# An antibody Fv against a phosphotransferase surface

This site on a Pseudomonadota phosphotransferase poses a problem of mixed chemistry. Helices offer hydrocarbon surface, while neighbouring loops present hydroxyl, amide, imidazole and charged groups. A binder has to cover the first without stranding polar groups that would otherwise be satisfied by water.

Target sequence: MQTTIRVATQDDVATLFAIRTSVVQNHLSVAQMADLGITPQVLAESIRDAPCAWIAEVDGQPAAFAMVDLAEGEVFAMFVLPTHERLGLGRKLMAVAEAVLFEHHTTLFLITDGRDHIRANGFYQRLGWSKVGQVECDDVRYEKNRV

Starting Fv: VH: DVQLQESGPSLVKPSQTLSLTCSVTGDDIELKAWSWIRKFPGNRLEYMGYVLTEDTAIYNPSLKSRISITRDTSKNQYYLDLNSVTTEDTATYYCANLGDGYWGQGTLVTVSA VL: DIVLTQSPATLSVTPGNSVSLSCRASQSVDDDLHWYQQKSHESPRLLIKAASERLSGIPSRFSGSGSGTDFTLSINSVETEDFGMYFCQQTDDFPFTFGGGTKLEIK

A model of the two together, with the target as the first chain:
């Protein structure tokens, strides 16, 4: 089993959506994302303007991705296909995303579902992220400082 | 709204290839992963696999040498091919998107001489 | 493969009474356990995802609980439209697997 991480291009946008909509926890439909302003066109423009997204591949096949907002210092998205969980892909993607963001920011943030049963909360805490407050509904803000 | 519709033969002879089509309306298949699932007589469900892109599909290991799942984004359809069928492949076949929880109505395929 | 064992195989209940359906996994699936309903001649319908998260449009009489290896679907005050098959499914490890089902029938 060979795991690699590469920079995403505009041609990968449909794949990013397919991974994002495949998860059961923290699921959003394409329509729900569009209501939040997250569309294929918006992602394509963001990727065109800067290297802000990465795909983890297993044996040459896409399995996970991360995307950042470089201007805000945010980890915007981090999702792993259910079929490829427990392979360390999320940790590898976060390492790349954090390294890129820390080149320009001293404090990074992310927003995620804060409910106790959502696995992502434990994952971010183990990576050294700290929960700093509630945002809206069930969402919480995590932060991580440069060391 | 999103609808999934299975189509294909209801009767297939042993040793032939079972080929099914899922037509998707109300959704863009390019933006999601799409599954095939079957239900055997006796209510046992088996997850067969999914297609993510033209080059990426993941199959249940129990079927890997016999199964192919592909898509055609221009027709908004995806497909199941199951080779070398036996009577043990008699089942109701469903197309599905597990992320959103949408399933087709299912199509019964009988494998019989 | 992760084996999901559902019990009982058949559950007979008078409408208005409450029931609990069990799903036990052969190893931990964390919260990646989902509940489906399938009525006669219909496709499966997702009721509960991630052990306890009820989908929009699903009546509040349905609730899910558990984590790891032991999961329960509870139906408070069963209604006549609730009769049918109930399946659990895990998506923690590939291949994804389903339980053998519980048939909920009128007593």

All structures and binding outcomes here are computational estimates, and none has been measured. Binder residues are marked HC (heavy chain) or LC (light chain), each numbered sequentially; unmarked residues belong to the target. Each trial is compared with the parent, the best design up to that point.

## 1. HC K32R + LC D32T

HC Lys32 only grazes Ala18, Thr21 and Val30. LC Asp32 hydrogen-bonds to Gln25 and forms a salt bridge with Arg119, but lies near the like charge of Glu85.

Checked in silico, the pair looks like a downgrade, and the parent stays. HC Arg32 remains peripheral, while LC Thr32 rests against Gln25. Removing the carboxylate may relieve repulsion, but it also costs the salt bridge, and neither new side chain seems to compensate.

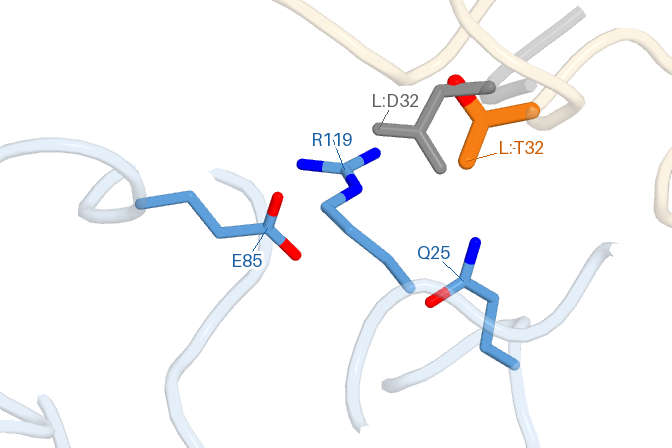
LC D32T beside Gln25, Glu85 and Arg119, with the old side chain gray, the new one orange and target residues blue. Throughout, dashed lines are the polar contacts of just the one model drawn; the text follows the consensus of the predictions, so the two can differ.

## 2. HC I58L + HC D100L

HC Ile58, in CDR-H2, lies against Thr83 and His84. HC Asp100, in CDR-H3, hydrogen-bonds to His27.

The swaps are predicted to hurt binding severely and are dropped. The model cannot place the variant reliably, so its contacts are unknown. Leucine's side chain cannot hydrogen-bond to histidine, which makes D100L the likelier cause.

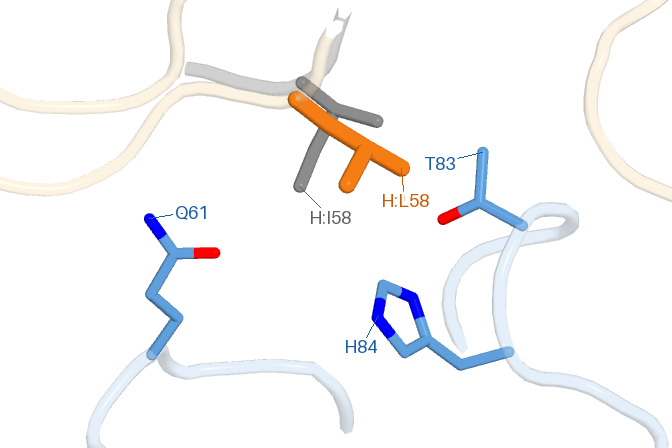
HC I58L near Gln61, Thr83 and His84.

## 3. HC T56R + LC F94Y

HC Thr56 touches Gln61 on a target strand, and LC Phe94, in CDR-L3, covers Thr83.

The computed change in binding is a large decrease, leaving the parent in place. HC Arg56 contacts Gln61 and Pro62 and hydrogen-bonds to the Gly60 backbone, while LC Tyr94 stays on Thr83. These contacts do not explain the loss, though immobilizing and desolvating an arginine can be costly.

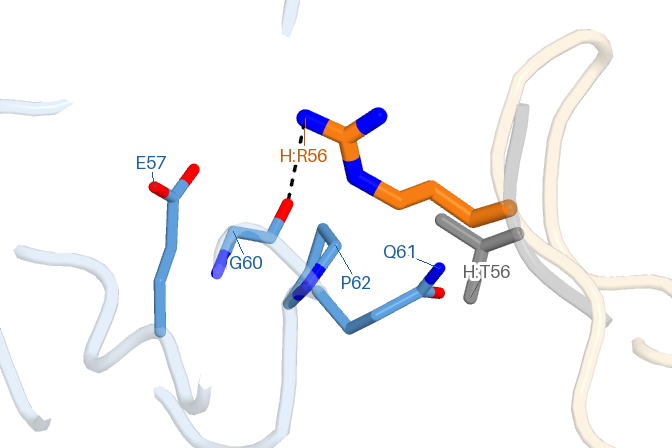
HC T56R among Glu57, Gly60, Gln61 and Pro62.

## 4. HC E30V + HC I58W

HC Glu30, in CDR-H1, leans on helical Ala14, and HC Ile58 meets Thr83 and His84.

In silico this looks like a wash, and neither swap is kept. HC Val30 merely brushes Ala14 and Ala18, and HC Trp58 finds the same partners as isoleucine. Elsewhere HC Leu52 gains Ile19, while LC Asp30 loses its salt bridge to Arg86. Position 58 apparently has room for bulk, with no evident reward.

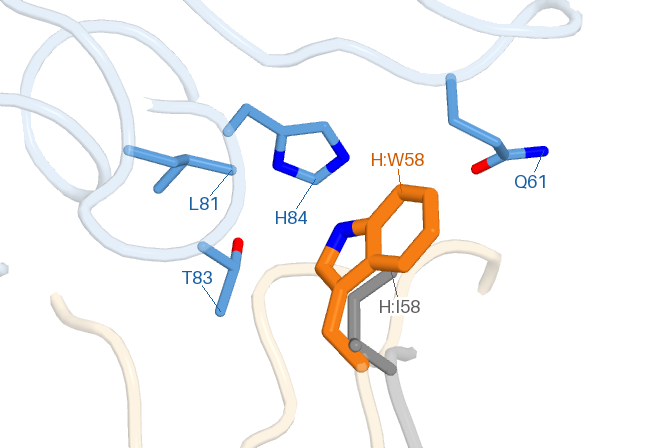
HC I58W with Gln61, Leu81, Thr83 and His84.

## 5. HC I58K + LC D32I

HC Ile58 sits on the Thr83–His84 loop, and LC Asp32 holds its charge between Glu85 and Arg119 while bonding to Gln25.

The pair is predicted to help binding and becomes the parent. HC Lys58 preserves both loop contacts, and LC Ile32 settles against Val24 and Gln25. LC Asp92 also no longer lies close to Glu85. Nonpolar contact and reduced repulsion plausibly outweigh the lost salt bridge; threonine in trial 1 shed the same charge but did not pack against Val24. Neither swap is tested alone.

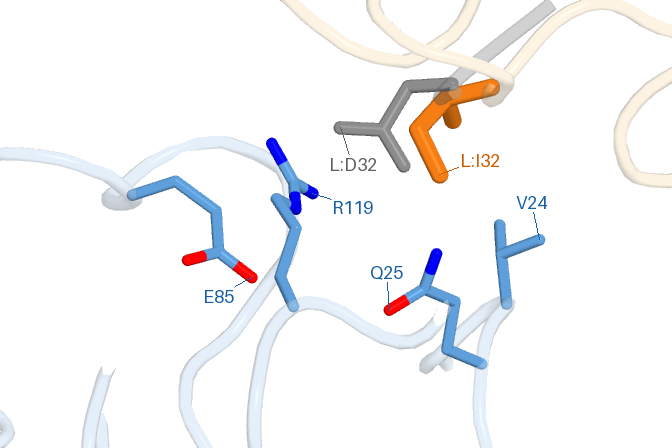
LC D32I with Val24, Gln25, Glu85 and Arg119.

## 6. HC D100S + LC T91D

HC Asp100 bonds to His27, while LC Thr91 lies at the margin of Val24 and Pro82.

Computed affinity falls sharply, and the parent stands. No dependable arrangement of the complex emerges. Serine may be too short to replace the aspartate, and LC Asp91 would put a charge beside two nonpolar residues. Either could be responsible.

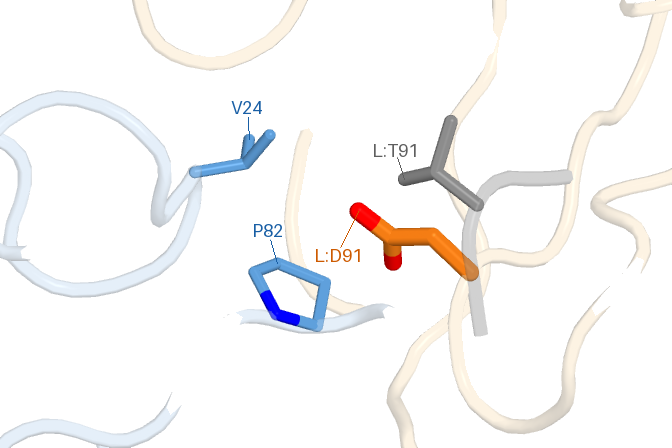
LC T91D next to Val24 and Pro82.

## 7. HC T56M + HC A57K

In this parent HC Thr56 contacts both Gln61 and Pro62, and HC Ala57 just reaches Gln61.

Modelled together, the swaps look like a major downgrade and are discarded. The binding geometry is unresolved. Read alongside trial 3, the result suggests that long side chains fit poorly where CDR-H2 meets the strand.

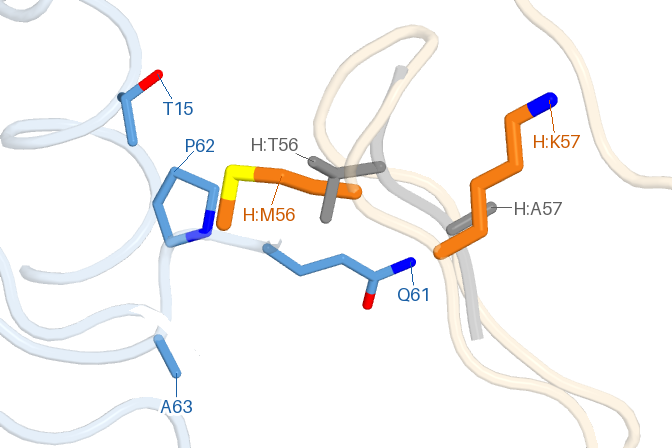
HC T56M + HC A57K near Thr15, Gln61, Pro62 and Ala63.

## 8. HC L31M + HC Y50K + LC D30V

HC Leu31 nestles among Ala14, Phe17, Val30 and Pro40, and its backbone hydrogen-bonds to Ala18 and Thr21. HC Tyr50 packs against and hydrogen-bonds to Thr83. LC Asp30 now pairs with Arg119.

The combination is expected to weaken binding greatly and is not retained. Its placement is too uncertain to yield contacts. A hydrophobic fit, a hydrogen bond and a salt bridge are disturbed at once, so the blame cannot be divided.

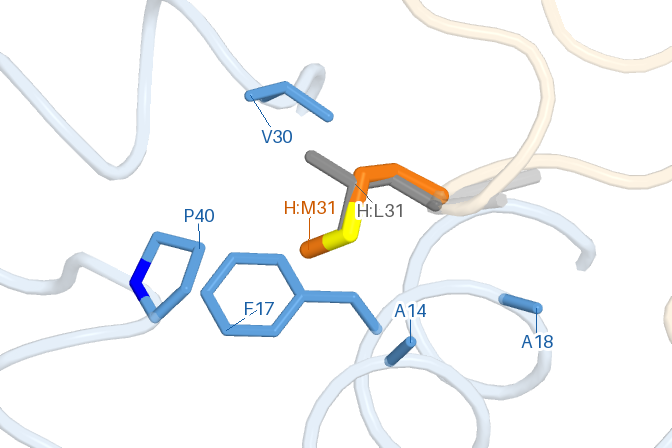
HC L31M, with the variant laid onto the earlier design's pose, amid Ala14, Phe17, Ala18, Val30 and Pro40.

## 9. HC D100W + LC D92Y

HC Asp100 engages His27. LC Asp92 forms salt bridges with Arg86 and Arg119, plus a backbone hydrogen bond to Arg86.

The predicted change is a steep drop in binding, so the parent remains. HC Trp100 finds no stable partner, and HC Gly99 loses its backbone bond to His27. LC Tyr92 keeps its backbone bond and lies along Arg86, but its salt bridges are gone, as is that of LC Asp30. Losing both bonds to His27 is a plausible cause, as is the reduced charge pairing.

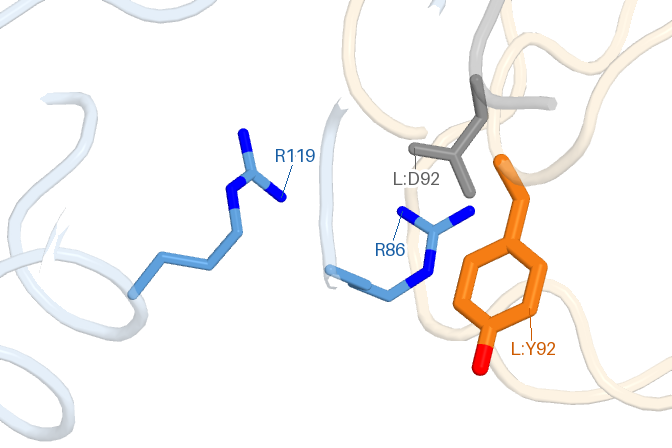
LC D92Y beside Arg86 and Arg119.

## 10. HC K32A + HC T56S + LC D92Y

HC Lys32 skirts Ala18, Thr21 and Val30, HC Thr56 meets Gln61 and Pro62, and LC Asp92 bridges the two arginines.

Checked computationally, this looks like an upgrade, and all three swaps enter the parent. HC Ala32 stays marginal and HC Ser56 retains Gln61. LC Tyr92 lies against Arg86 with an additional hydrogen bond, although LC Ile32 loses its Val24 and Gln25 contacts and HC Leu31 its bond to Ala18.

An aromatic ring can pair well with arginine's flat guanidinium group, and trimming a little-used lysine may also help. Since LC Tyr92 is compatible with a gain, suspicion in trial 9 shifts toward HC D100W.

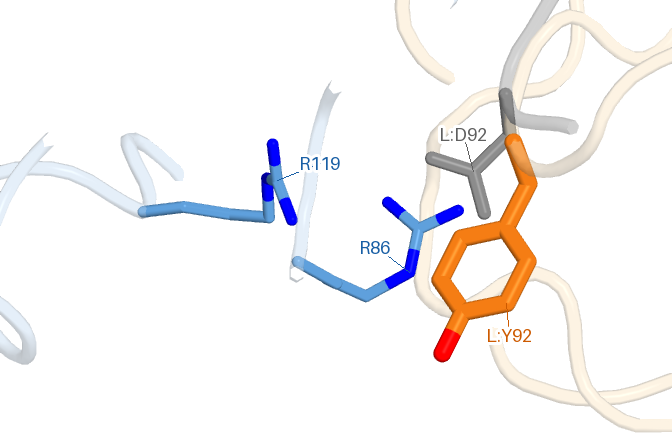
LC D92Y with the target's Arg86 and Arg119.

## 11. HC G99E + LC T91M

HC Gly99 bonds to His27 through its backbone, and LC Thr91 lightly touches Val24 and Pro82.

The swaps are predicted to hurt binding and are set aside. HC Glu99 spreads across Ser22, Val23, Val24 and His27, and LC Met91 reaches Val24, but the backbone bond disappears. The extra contact probably cannot repay that loss and the cost of pressing a carboxylate against valines.

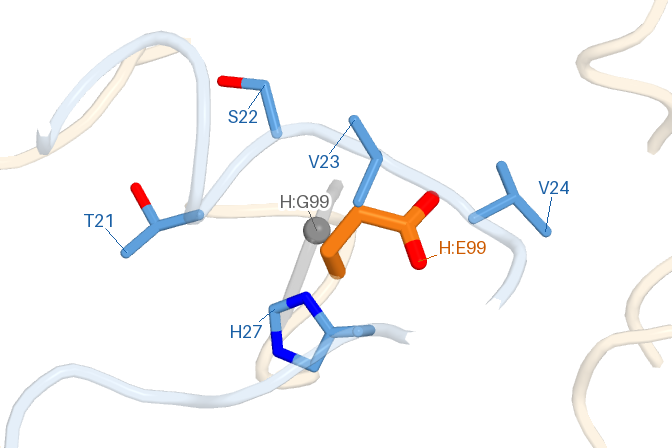
HC G99E along Thr21, Ser22, Val23, Val24 and His27.

## 12. HC Y50D + LC D93G

HC Tyr50 offers Thr83 both a ring and a hydrogen bond, whereas LC Asp93 hardly reaches Arg86.

Computed binding is essentially unchanged, and the parent is kept. HC Asp50 largely withdraws from Thr83, LC Gly93 remains peripheral, and HC Lys58 picks up His84. The tyrosine may matter less than its contacts imply, unless the other changes offset its removal.

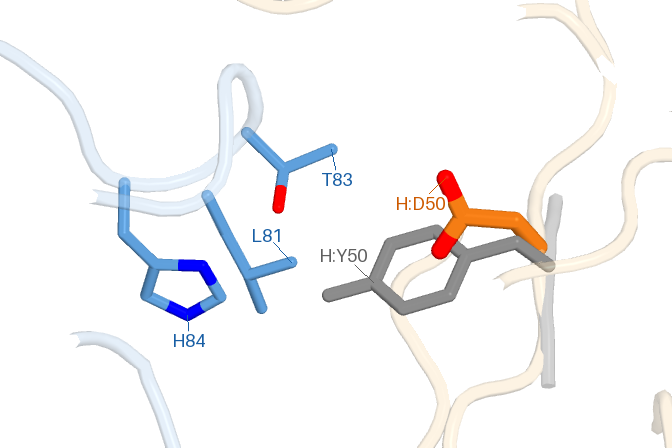
HC Y50D near Leu81, Thr83 and His84.

## 13. HC E30A + HC A33V

HC Glu30 rests on Ala14, and HC Ala33 only skims Ala18 and Ser22 on the same helix.

In silico the pair looks like an improvement, and it becomes the parent. HC Val33 packs against Ala18 and Ser22, HC Ala30 makes only light contact, and HC Leu31 regains its backbone bond to Ala18. HC Leu52 gives up Ala18 and Leu81. Valine probably fills a small gap against the helix, though removing the glutamate may contribute.

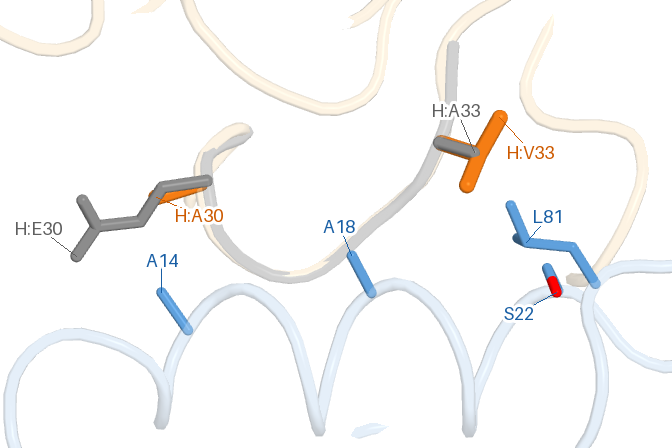
HC A33V + HC E30A with Ala14, Ala18, Ser22 and Leu81.

## 14. HC V33G + HC D100Y + LC F96W

HC Val33 covers Ala18 and Ser22, HC Asp100 bonds to His27, and LC Phe96 touches Thr83.

The three swaps are expected to weaken binding, and the parent holds. HC Gly33 loses close contact with the helix, while HC Leu52 returns to Ala18 and Leu81. LC Trp96 adds Pro82. HC Tyr100 leans on His27, but the hydrogen bonds from both positions 99 and 100 vanish. Aromatic contact seems insufficient to replace those bonds and the valine's fit.

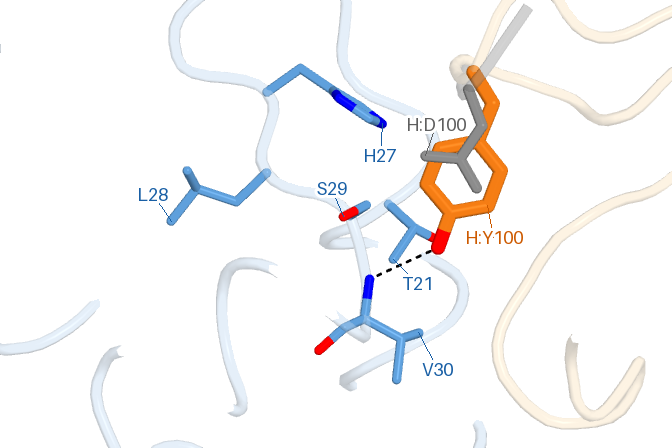
HC D100Y near Thr21, His27, Leu28, Ser29 and Val30.

## 15. HC D27A + HC L31I + HC S56D

HC Asp27 grazes Val30, HC Leu31 occupies its hydrophobic patch, and HC Ser56 touches Gln61.

The modelled change is a large decrease in binding, and the swaps are dropped. HC Ala27 has no lasting contact, and HC Asp56 stays on Gln61. HC Ile31 keeps both backbone bonds but misses Pro40. Branching nearer the backbone may shorten its reach, although so small a contact change hardly explains so large a loss.

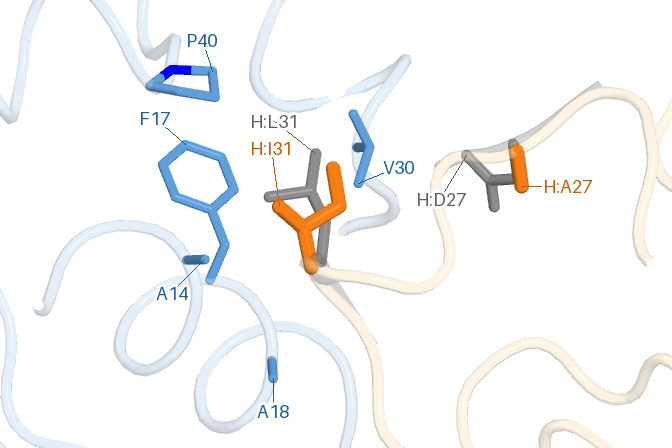
HC L31I + HC D27A with Ala14, Phe17, Ala18, Val30 and Pro40.

## 16. HC L52N + LC D93E

HC Leu52 now lies against Pro62, and LC Asp93 sits at the edge of Arg86.

Checked in silico, this looks like a severe downgrade, so the parent stays. No trustworthy model of the complex results. Asparagine resembles leucine in size but brings an amide into a largely nonpolar setting, making it a likelier culprit than the peripheral glutamate.

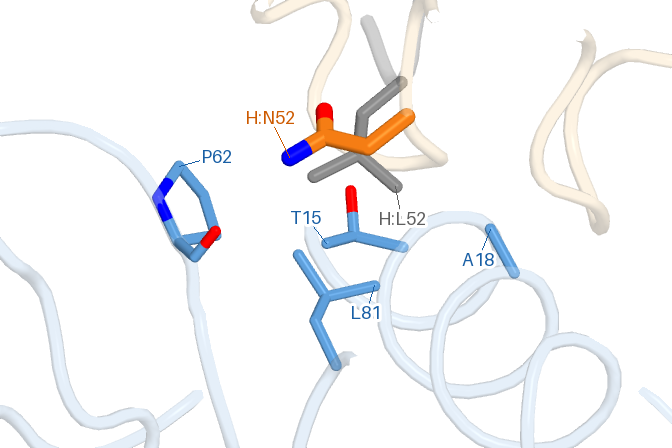
HC L52N, with the variant laid onto the earlier design's pose, near Thr15, Ala18, Pro62 and Leu81.

## 17. HC L31A + LC A50L

HC Leu31 contacts Ala14, Phe17, Val30 and Pro40, while LC Ala50, in CDR-L2, brushes Val24 and Gln25.

The pair is predicted to hurt binding and is not adopted. HC Ala31 preserves its backbone bonds but abandons all four packing contacts. LC Leu50 closes onto Val24 and Gln25, and HC Gly99 loses its bond to His27. The new packing apparently cannot make up for these losses.

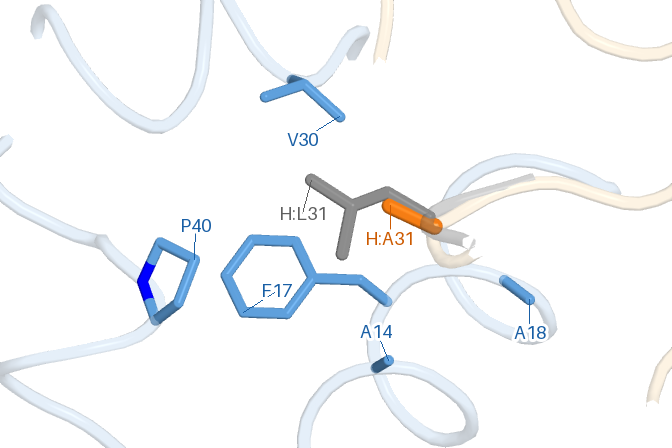
HC L31A amid Ala14, Phe17, Ala18, Val30 and Pro40.

## What this target wants

The best design comes from trial 13 and carries HC E30A + K32A + A33V + T56S + I58K with LC D32I + D92Y. It is predicted to bind far better than the starting Fv, and its interface is modelled with confidence.

Final Fv: VH: DVQLQESGPSLVKPSQTLSLTCSVTGDDIALAVWSWIRKFPGNRLEYMGYVLTEDSAKYNPSLKSRISITRDTSKNQYYLDLNSVTTEDTATYYCANLGDGYWGQGTLVTVSA VL: DIVLTQSPATLSVTPGNSVSLSCRASQSVDDILHWYQQKSHESPRLLIKAASERLSGIPSRFSGSGSGTDFTLSINSVETEDFGMYFCQQTYDFPFTFGGGTKLEIK

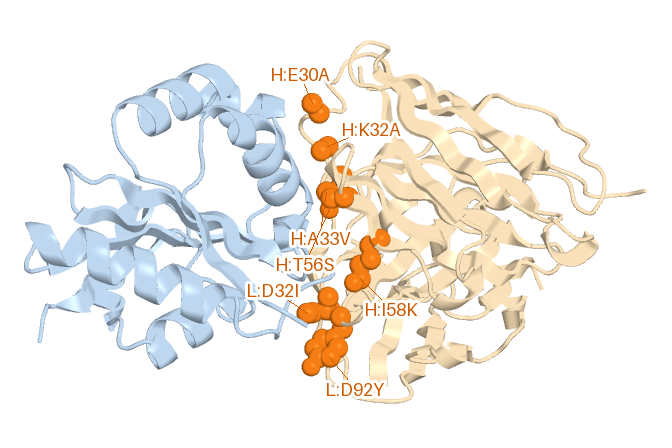
The whole final complex, with the target pale blue, the binder pale orange and side chains that differ from the start as orange spheres.

Because the swaps come in groups, preferences at single positions are inferences. On the helical face, the predictions favor leucine at HC 31, reaching Ala14, Phe17, Val30 and Pro40, and compact valine at HC 33, with alanines at HC 30 and 32. At the strand they favor nonpolar HC Leu52 against Pro62 and a small, neutral HC Ser56 against Gln61.

His27 appears to want hydrogen bonds from the HC Gly99 backbone and HC Asp100; every trial replacing either is predicted to bind less well. Thr83 is covered by LC Phe94, LC Phe96, HC Tyr50 and HC Lys58, of which the last two seem more adaptable. Around the arginines, the favored arrangement has LC Tyr92 on Arg86, LC Asp30 and Asp31 paired with Arg119, and uncharged isoleucine at LC 32.

The predictions argue against reshaping HC Leu31, lengthening HC 56, placing polar groups against nonpolar patches, and trading the His27 hydrogen bonds for bulk.